# Mutating a nanobody against a Rhizobium IPT/TIG protein

The target is an IPT/TIG domain-containing protein from Rhizobium.

Target sequence, possibly a single domain: MSKDKAEAEVKIDSLDPDPVEAPLFANKNFKIVGHGFSNKDLEVFISTDKKGSNKISEIKMSIDGHTTTTDDFLMVIAKPELGAPMKTVLWVAVELNGKFQDAKEGFKVV

Starting nanobody, numbered sequentially along the chain: QVQLQESGGGLVQAGGSLRLSCAGSGRISSLYRVAWFRQAPGKEREFVSSIKMSEGSTVYRDSVKGRFTIARDNAANAVYLQMNSLKPEDTAVYYCAAIGDEPGTLYWGQGTQVTVSS

Every structure and outcome here is a computational prediction, with nothing measured in the lab.

## Candidate 1: D101L

With D101L in place, the target is predicted to be engaged worse than by the starting nanobody, our first baseline. The mutation trades a negative charge in the binder's CDR3 loop for a hydrophobic side chain. Neither version docks reliably, so contacts cannot explain the drop.

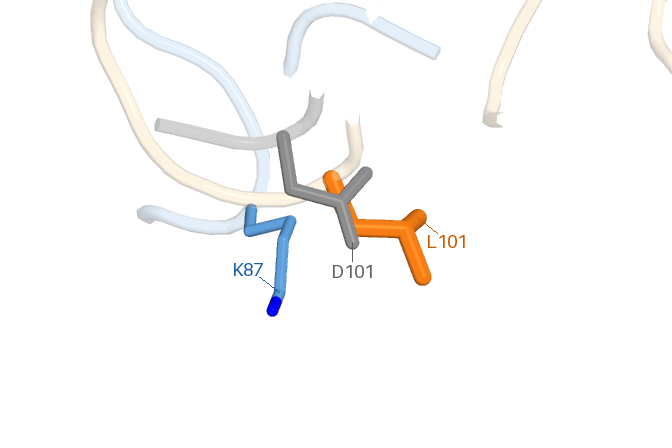
D101L near target Lys87, with the old side chain in gray, the new one in orange and target residues in blue. In every panel, a dashed line is a polar contact in that particular model; the discussion ignores those that don't recur across predictions.

## Candidate 2: Y32P

For Y32P, predicted binding goes down. Proline removes an aromatic ring from the binder's CDR1 and restricts the backbone. Either change might matter, but the binder's placement is uncertain both before and after.

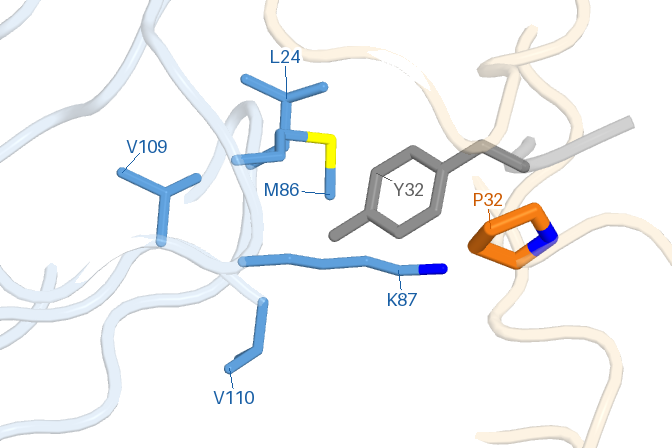
Y32P with target Leu24, Met86, Lys87, Val109 and Val110.

## Candidate 3: I99V

If you make I99V in this binder, binding is expected to fall. The CDR3 side chain stays hydrophobic and branched but loses a carbon. With no dependable complex for either version, the cause is unclear.

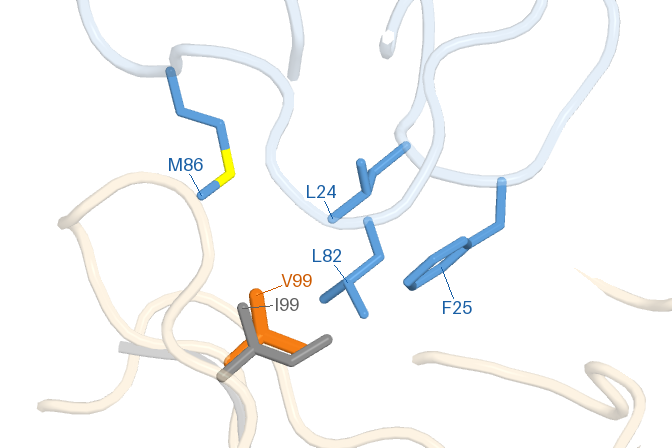
I99V with target Leu24, Phe25, Leu82 and Met86.

## Candidate 4: V59I

With V59I, the modelled hold on the target is weaker than the baseline's. This mutation adds a carbon in the binder's CDR2. The docking remains too uncertain to interpret, and the starting sequence stays the baseline.

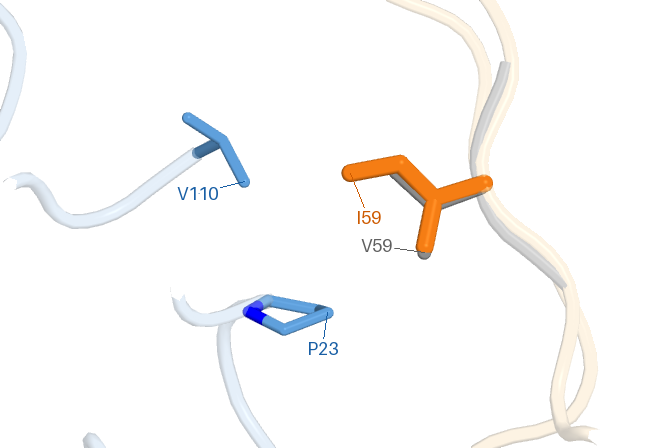
V59I near target Pro23 and Val110, with the old binder laid onto the new pose.

## Candidate 5: K52Y

K52Y lowers predicted binding. A flexible, positively charged residue in the binder's CDR2 becomes a neutral aromatic one. Neither version settles convincingly on the target, leaving no contacts to compare.

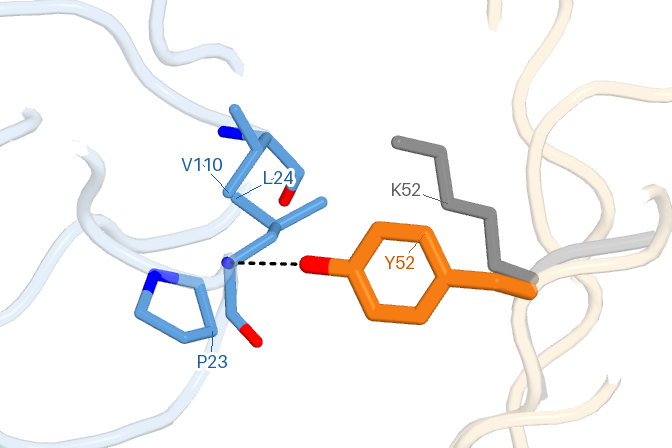
K52Y with target Pro23, Leu24 and Val110.

## Candidate 6: L31F

Make L31F, and predicted binding rises sharply, giving us a new baseline. The nanobody now docks in a credible way, yet its new Phe31, in CDR1, makes no consistent contact with the target. The ring may help shape the loop or position its neighbours, though direct contacts do not explain the gain.

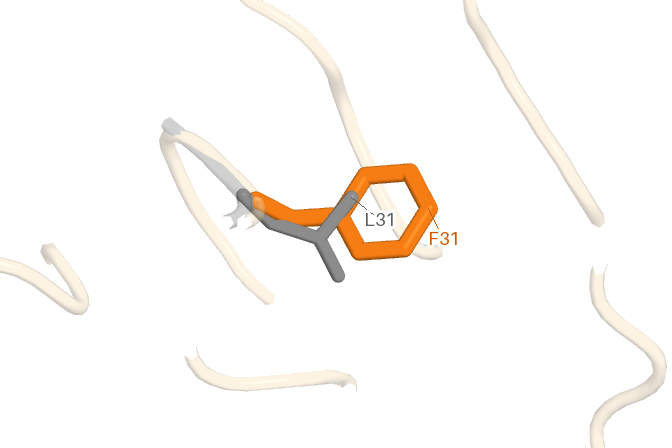
L31F, with no target residue close enough to draw.

## Candidate 7: G100T

With G100T added, the target is predicted to be engaged far worse than by the L31F baseline. The binder's Gly100, in CDR3, only grazes target Met86, but with threonine there the docking becomes unreliable. The loop may need glycine's small size or its unusual range of backbone angles.

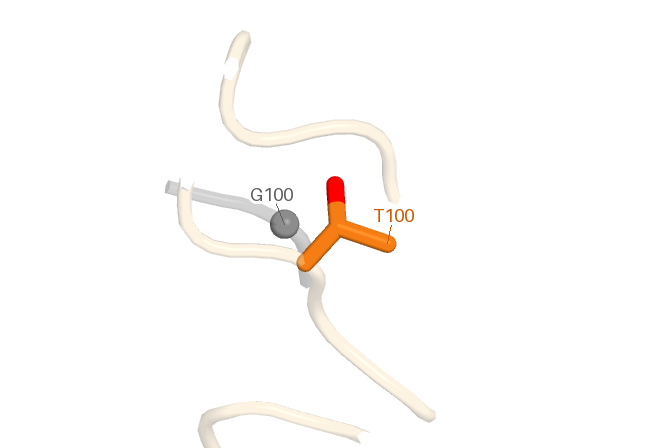
G100T, with no target residue near enough to be shown.

## Candidate 8: Y32L

For Y32L, computed binding goes down. The binder's Tyr32 rests against target Met86 and Val110 and hydrogen-bonds to the Val110 backbone. Leucine keeps only the Met86 contact. It is shorter and has no hydroxyl, so losing the link to Val110 plausibly accounts for the cost on this baseline.

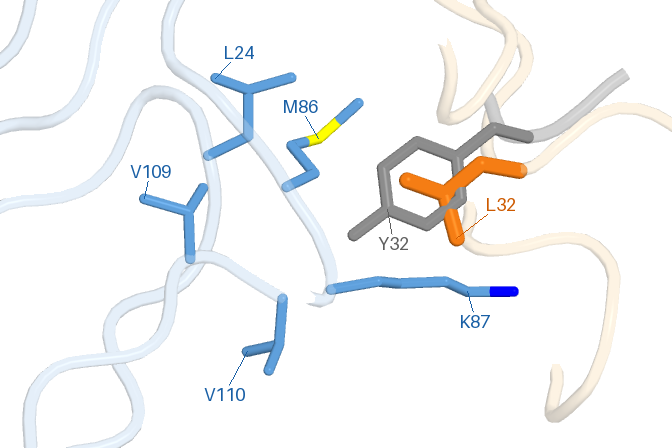
Y32L with target Leu24, Met86, Lys87, Val109 and Val110.

## Candidate 9: V59L

If you make V59L, expected binding falls steeply. The binder's Val59 sits against Phe25 and Ala26 in a target loop, whereas the leucine version has no trustworthy placement. Isoleucine also does worse here, which suggests there is little room for anything larger than valine.

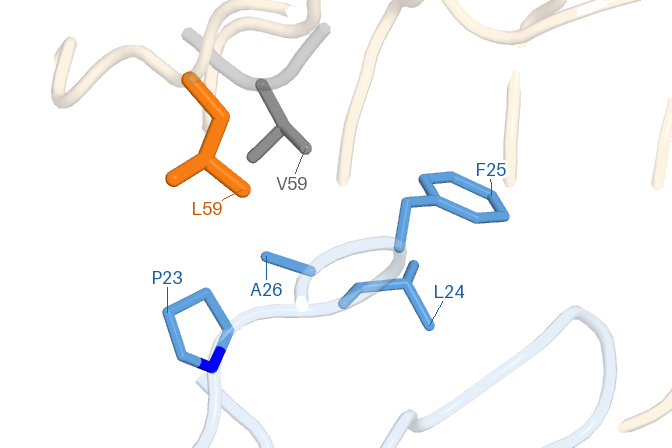
V59L with target Pro23, Leu24, Phe25 and Ala26.

## Candidate 10: D101E

With D101E in place, predicted binding is about as good as the baseline's. The binder's Asp101 touches target Lys87 and forms a salt bridge with it, while the longer glutamate keeps the contact without the bridge. Given the earlier drop with leucine, a negative charge may matter more than the exact pairing. Aspartate stays.

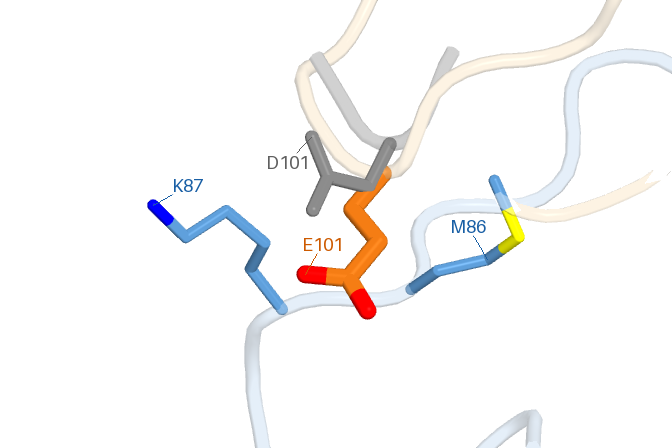
D101E beside target Met86 and Lys87.

## Candidate 11: R33Y

R33Y raises predicted binding and joins L31F in the baseline. The binder's Arg33, in CDR1, contacts target Leu24 and hydrogen-bonds to the backbone of target Val110. Tyrosine bonds to the backbones of both and lies against the target's Leu24, Met86 and Val110. A ring tipped with a hydroxyl probably suits these hydrophobic side chains and exposed backbone groups better than a charged residue does.

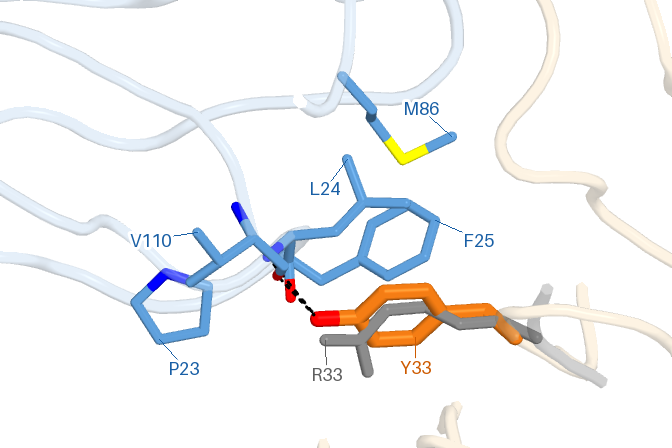
R33Y among target Pro23, Leu24, Phe25, Met86 and Val110.

## Candidate 12: Y32I

If you make Y32I, modelled binding stays about level, and the baseline keeps tyrosine. The binder's Tyr32 now touches target Met86, Lys87 and Val110. Isoleucine retains the first two, while binder Asp101 loses its salt bridge to Lys87.

Leucine and proline both cost something here, but on earlier baselines. The binder's new Tyr33 may cover target Val110 well enough to compensate, or isoleucine's shape may simply fit better.

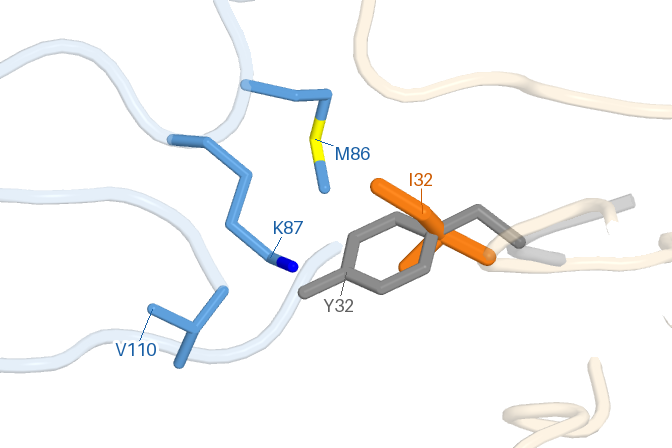
Y32I with target Met86, Lys87 and Val110.

## Candidate 13: S50W

With S50W, the predicted grip on the target is far weaker than the baseline's. The binder's small Ser50, in CDR2, lies against target Phe25. With tryptophan no reliable complex emerges, perhaps because its bulky rings take the space that Phe25 needs.

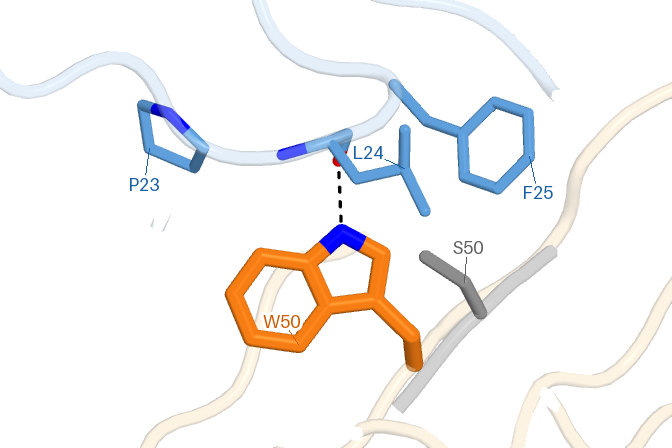
S50W with target Pro23, Leu24 and Phe25.

## Candidate 14: S50L

For S50L, predicted binding drops sharply. Leucine keeps serine's contact with target Phe25 and also reaches target Leu24, but the binder's Ile99 loses touch with Phe25. The added bulk seems to change how that ring is seated, so a new contact can come with a poorer overall fit.

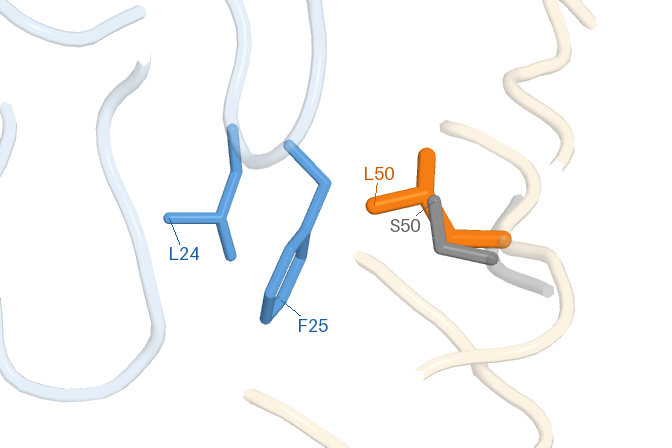
S50L beside target Leu24 and Phe25.

## Candidate 15: S50F

Make S50F, and binding is expected to fall a long way. Where the binder's serine meets target Phe25, phenylalanine leaves the whole docking uncertain. Tryptophan, leucine and phenylalanine are all much larger than serine, which points to crowding as the shared problem.

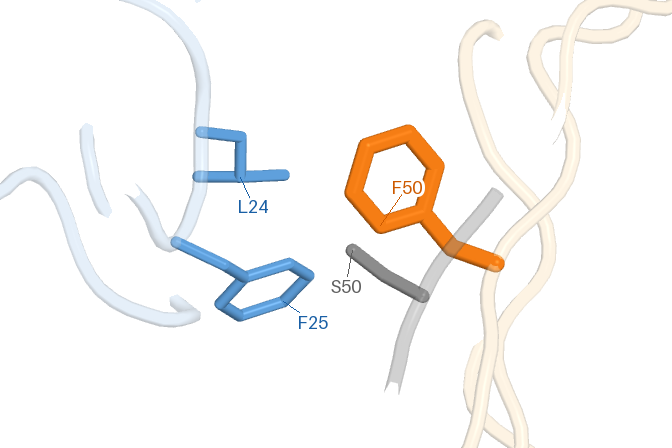
S50F with target Pro23, Leu24 and Phe25.

## Candidate 16: G104Q

With G104Q in place, the target is predicted to be engaged better than by the baseline, so the mutation is carried forward. The binder's Gly104, in CDR3, has no lasting contact. Glutamine hydrogen-bonds to the backbone of target Ala84 and Met86 and leans against Met86, its long, amide-tipped side chain apparently spanning a gap.

Elsewhere, binder Tyr33 gains a contact with target Phe25, binder Ile99 reaches target Met86, and binder Glu102 forms a salt bridge with target Lys87. These shifts may contribute too.

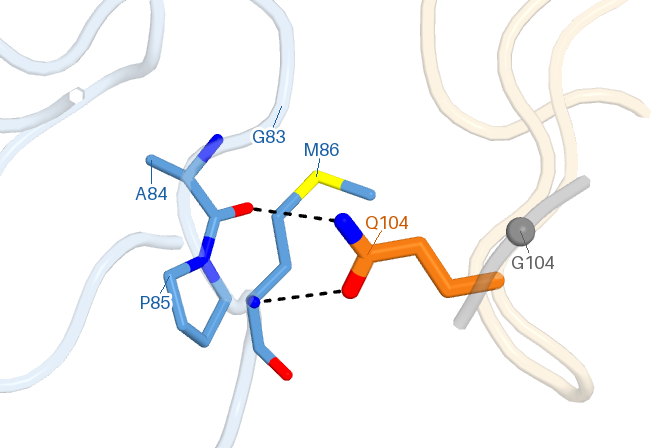
G104Q with target Gly83, Ala84, Pro85 and Met86, the old binder laid onto the new pose.

## Candidate 17: L106G

L106G greatly lowers predicted binding. The binder's Leu106, in CDR3, nestles against target Leu82, and glycine gives up that hydrophobic contact. Binder Tyr33 also shifts its packing from target Val110 to Met86, while the binder's Ile99 loses target Met86 and its Glu102 loses the bridge to target Lys87. The leucine probably both covers Leu82 and steadies CDR3.

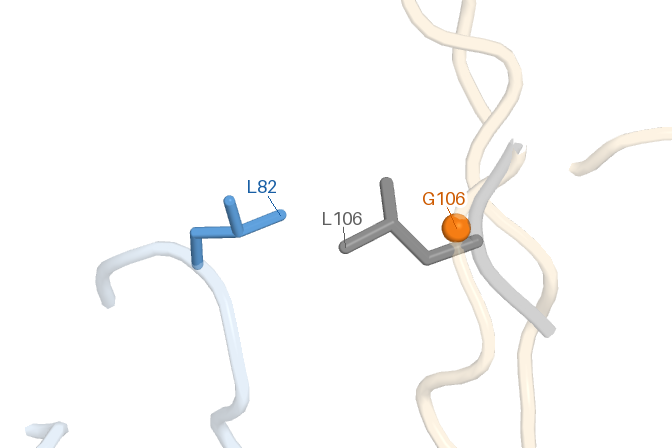
L106G beside target Leu82.

## The final design: L31F+R33Y+G104Q

The best design overall carries L31F+R33Y+G104Q. It is predicted to bind far better than the starting nanobody, and its interface is modelled with confidence.

Final sequence: QVQLQESGGGLVQAGGSLRLSCAGSGRISSFYYVAWFRQAPGKEREFVSSIKMSEGSTVYRDSVKGRFTIARDNAANAVYLQMNSLKPEDTAVYYCAAIGDEPQTLYWGQGTQVTVSS

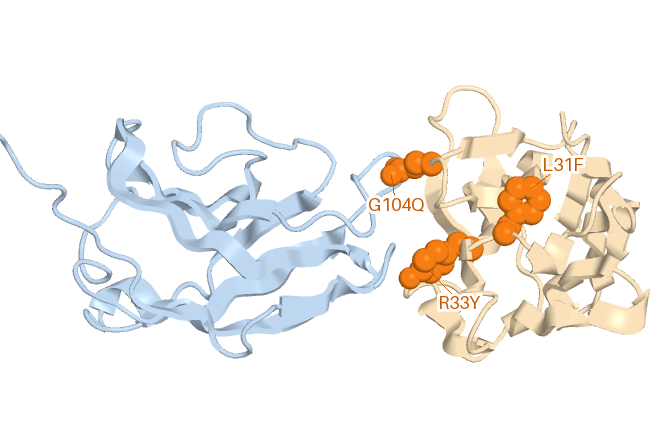
The whole final complex, with the target in pale blue, the binder in pale orange and the side chains changed by L31F+R33Y+G104Q as orange spheres.

## What this target wants from a binder

The predictions favor a binder that fits closely around the target's hydrophobic loop residues. Target Phe25 is surrounded by the binder's Tyr33, Ala35, Phe37, Phe47, Ser50, Val59 and Ile99. Target Leu82 meets the binder's Phe37, Ile99, Leu106 and Trp108, so framework aromatics share the work with the CDRs.

They also favor side chains that combine packing with hydrogen bonds to the target's backbone: tyrosine at binder position 33 for target Leu24 and Val110, and glutamine at 104 for target Ala84 and Met86. Binder position 32 covers target Met86 and Lys87, with tyrosine or isoleucine doing about equally well once Tyr33 is present. Acidic residues at binder positions 101 and 102 complement Lys87, although the salt bridge from 101 appears dispensable. Phenylalanine at binder position 31 is strongly favored over leucine, probably for an indirect reason.

On the binder, the predictions argue against bulk at 50, enlarging Val59 or Gly100, shortening Ile99, stripping the side chain from Leu106, and putting leucine at 101 or proline or leucine at 32. The designs they prefer leave room for target Phe25 and keep target Leu82 covered.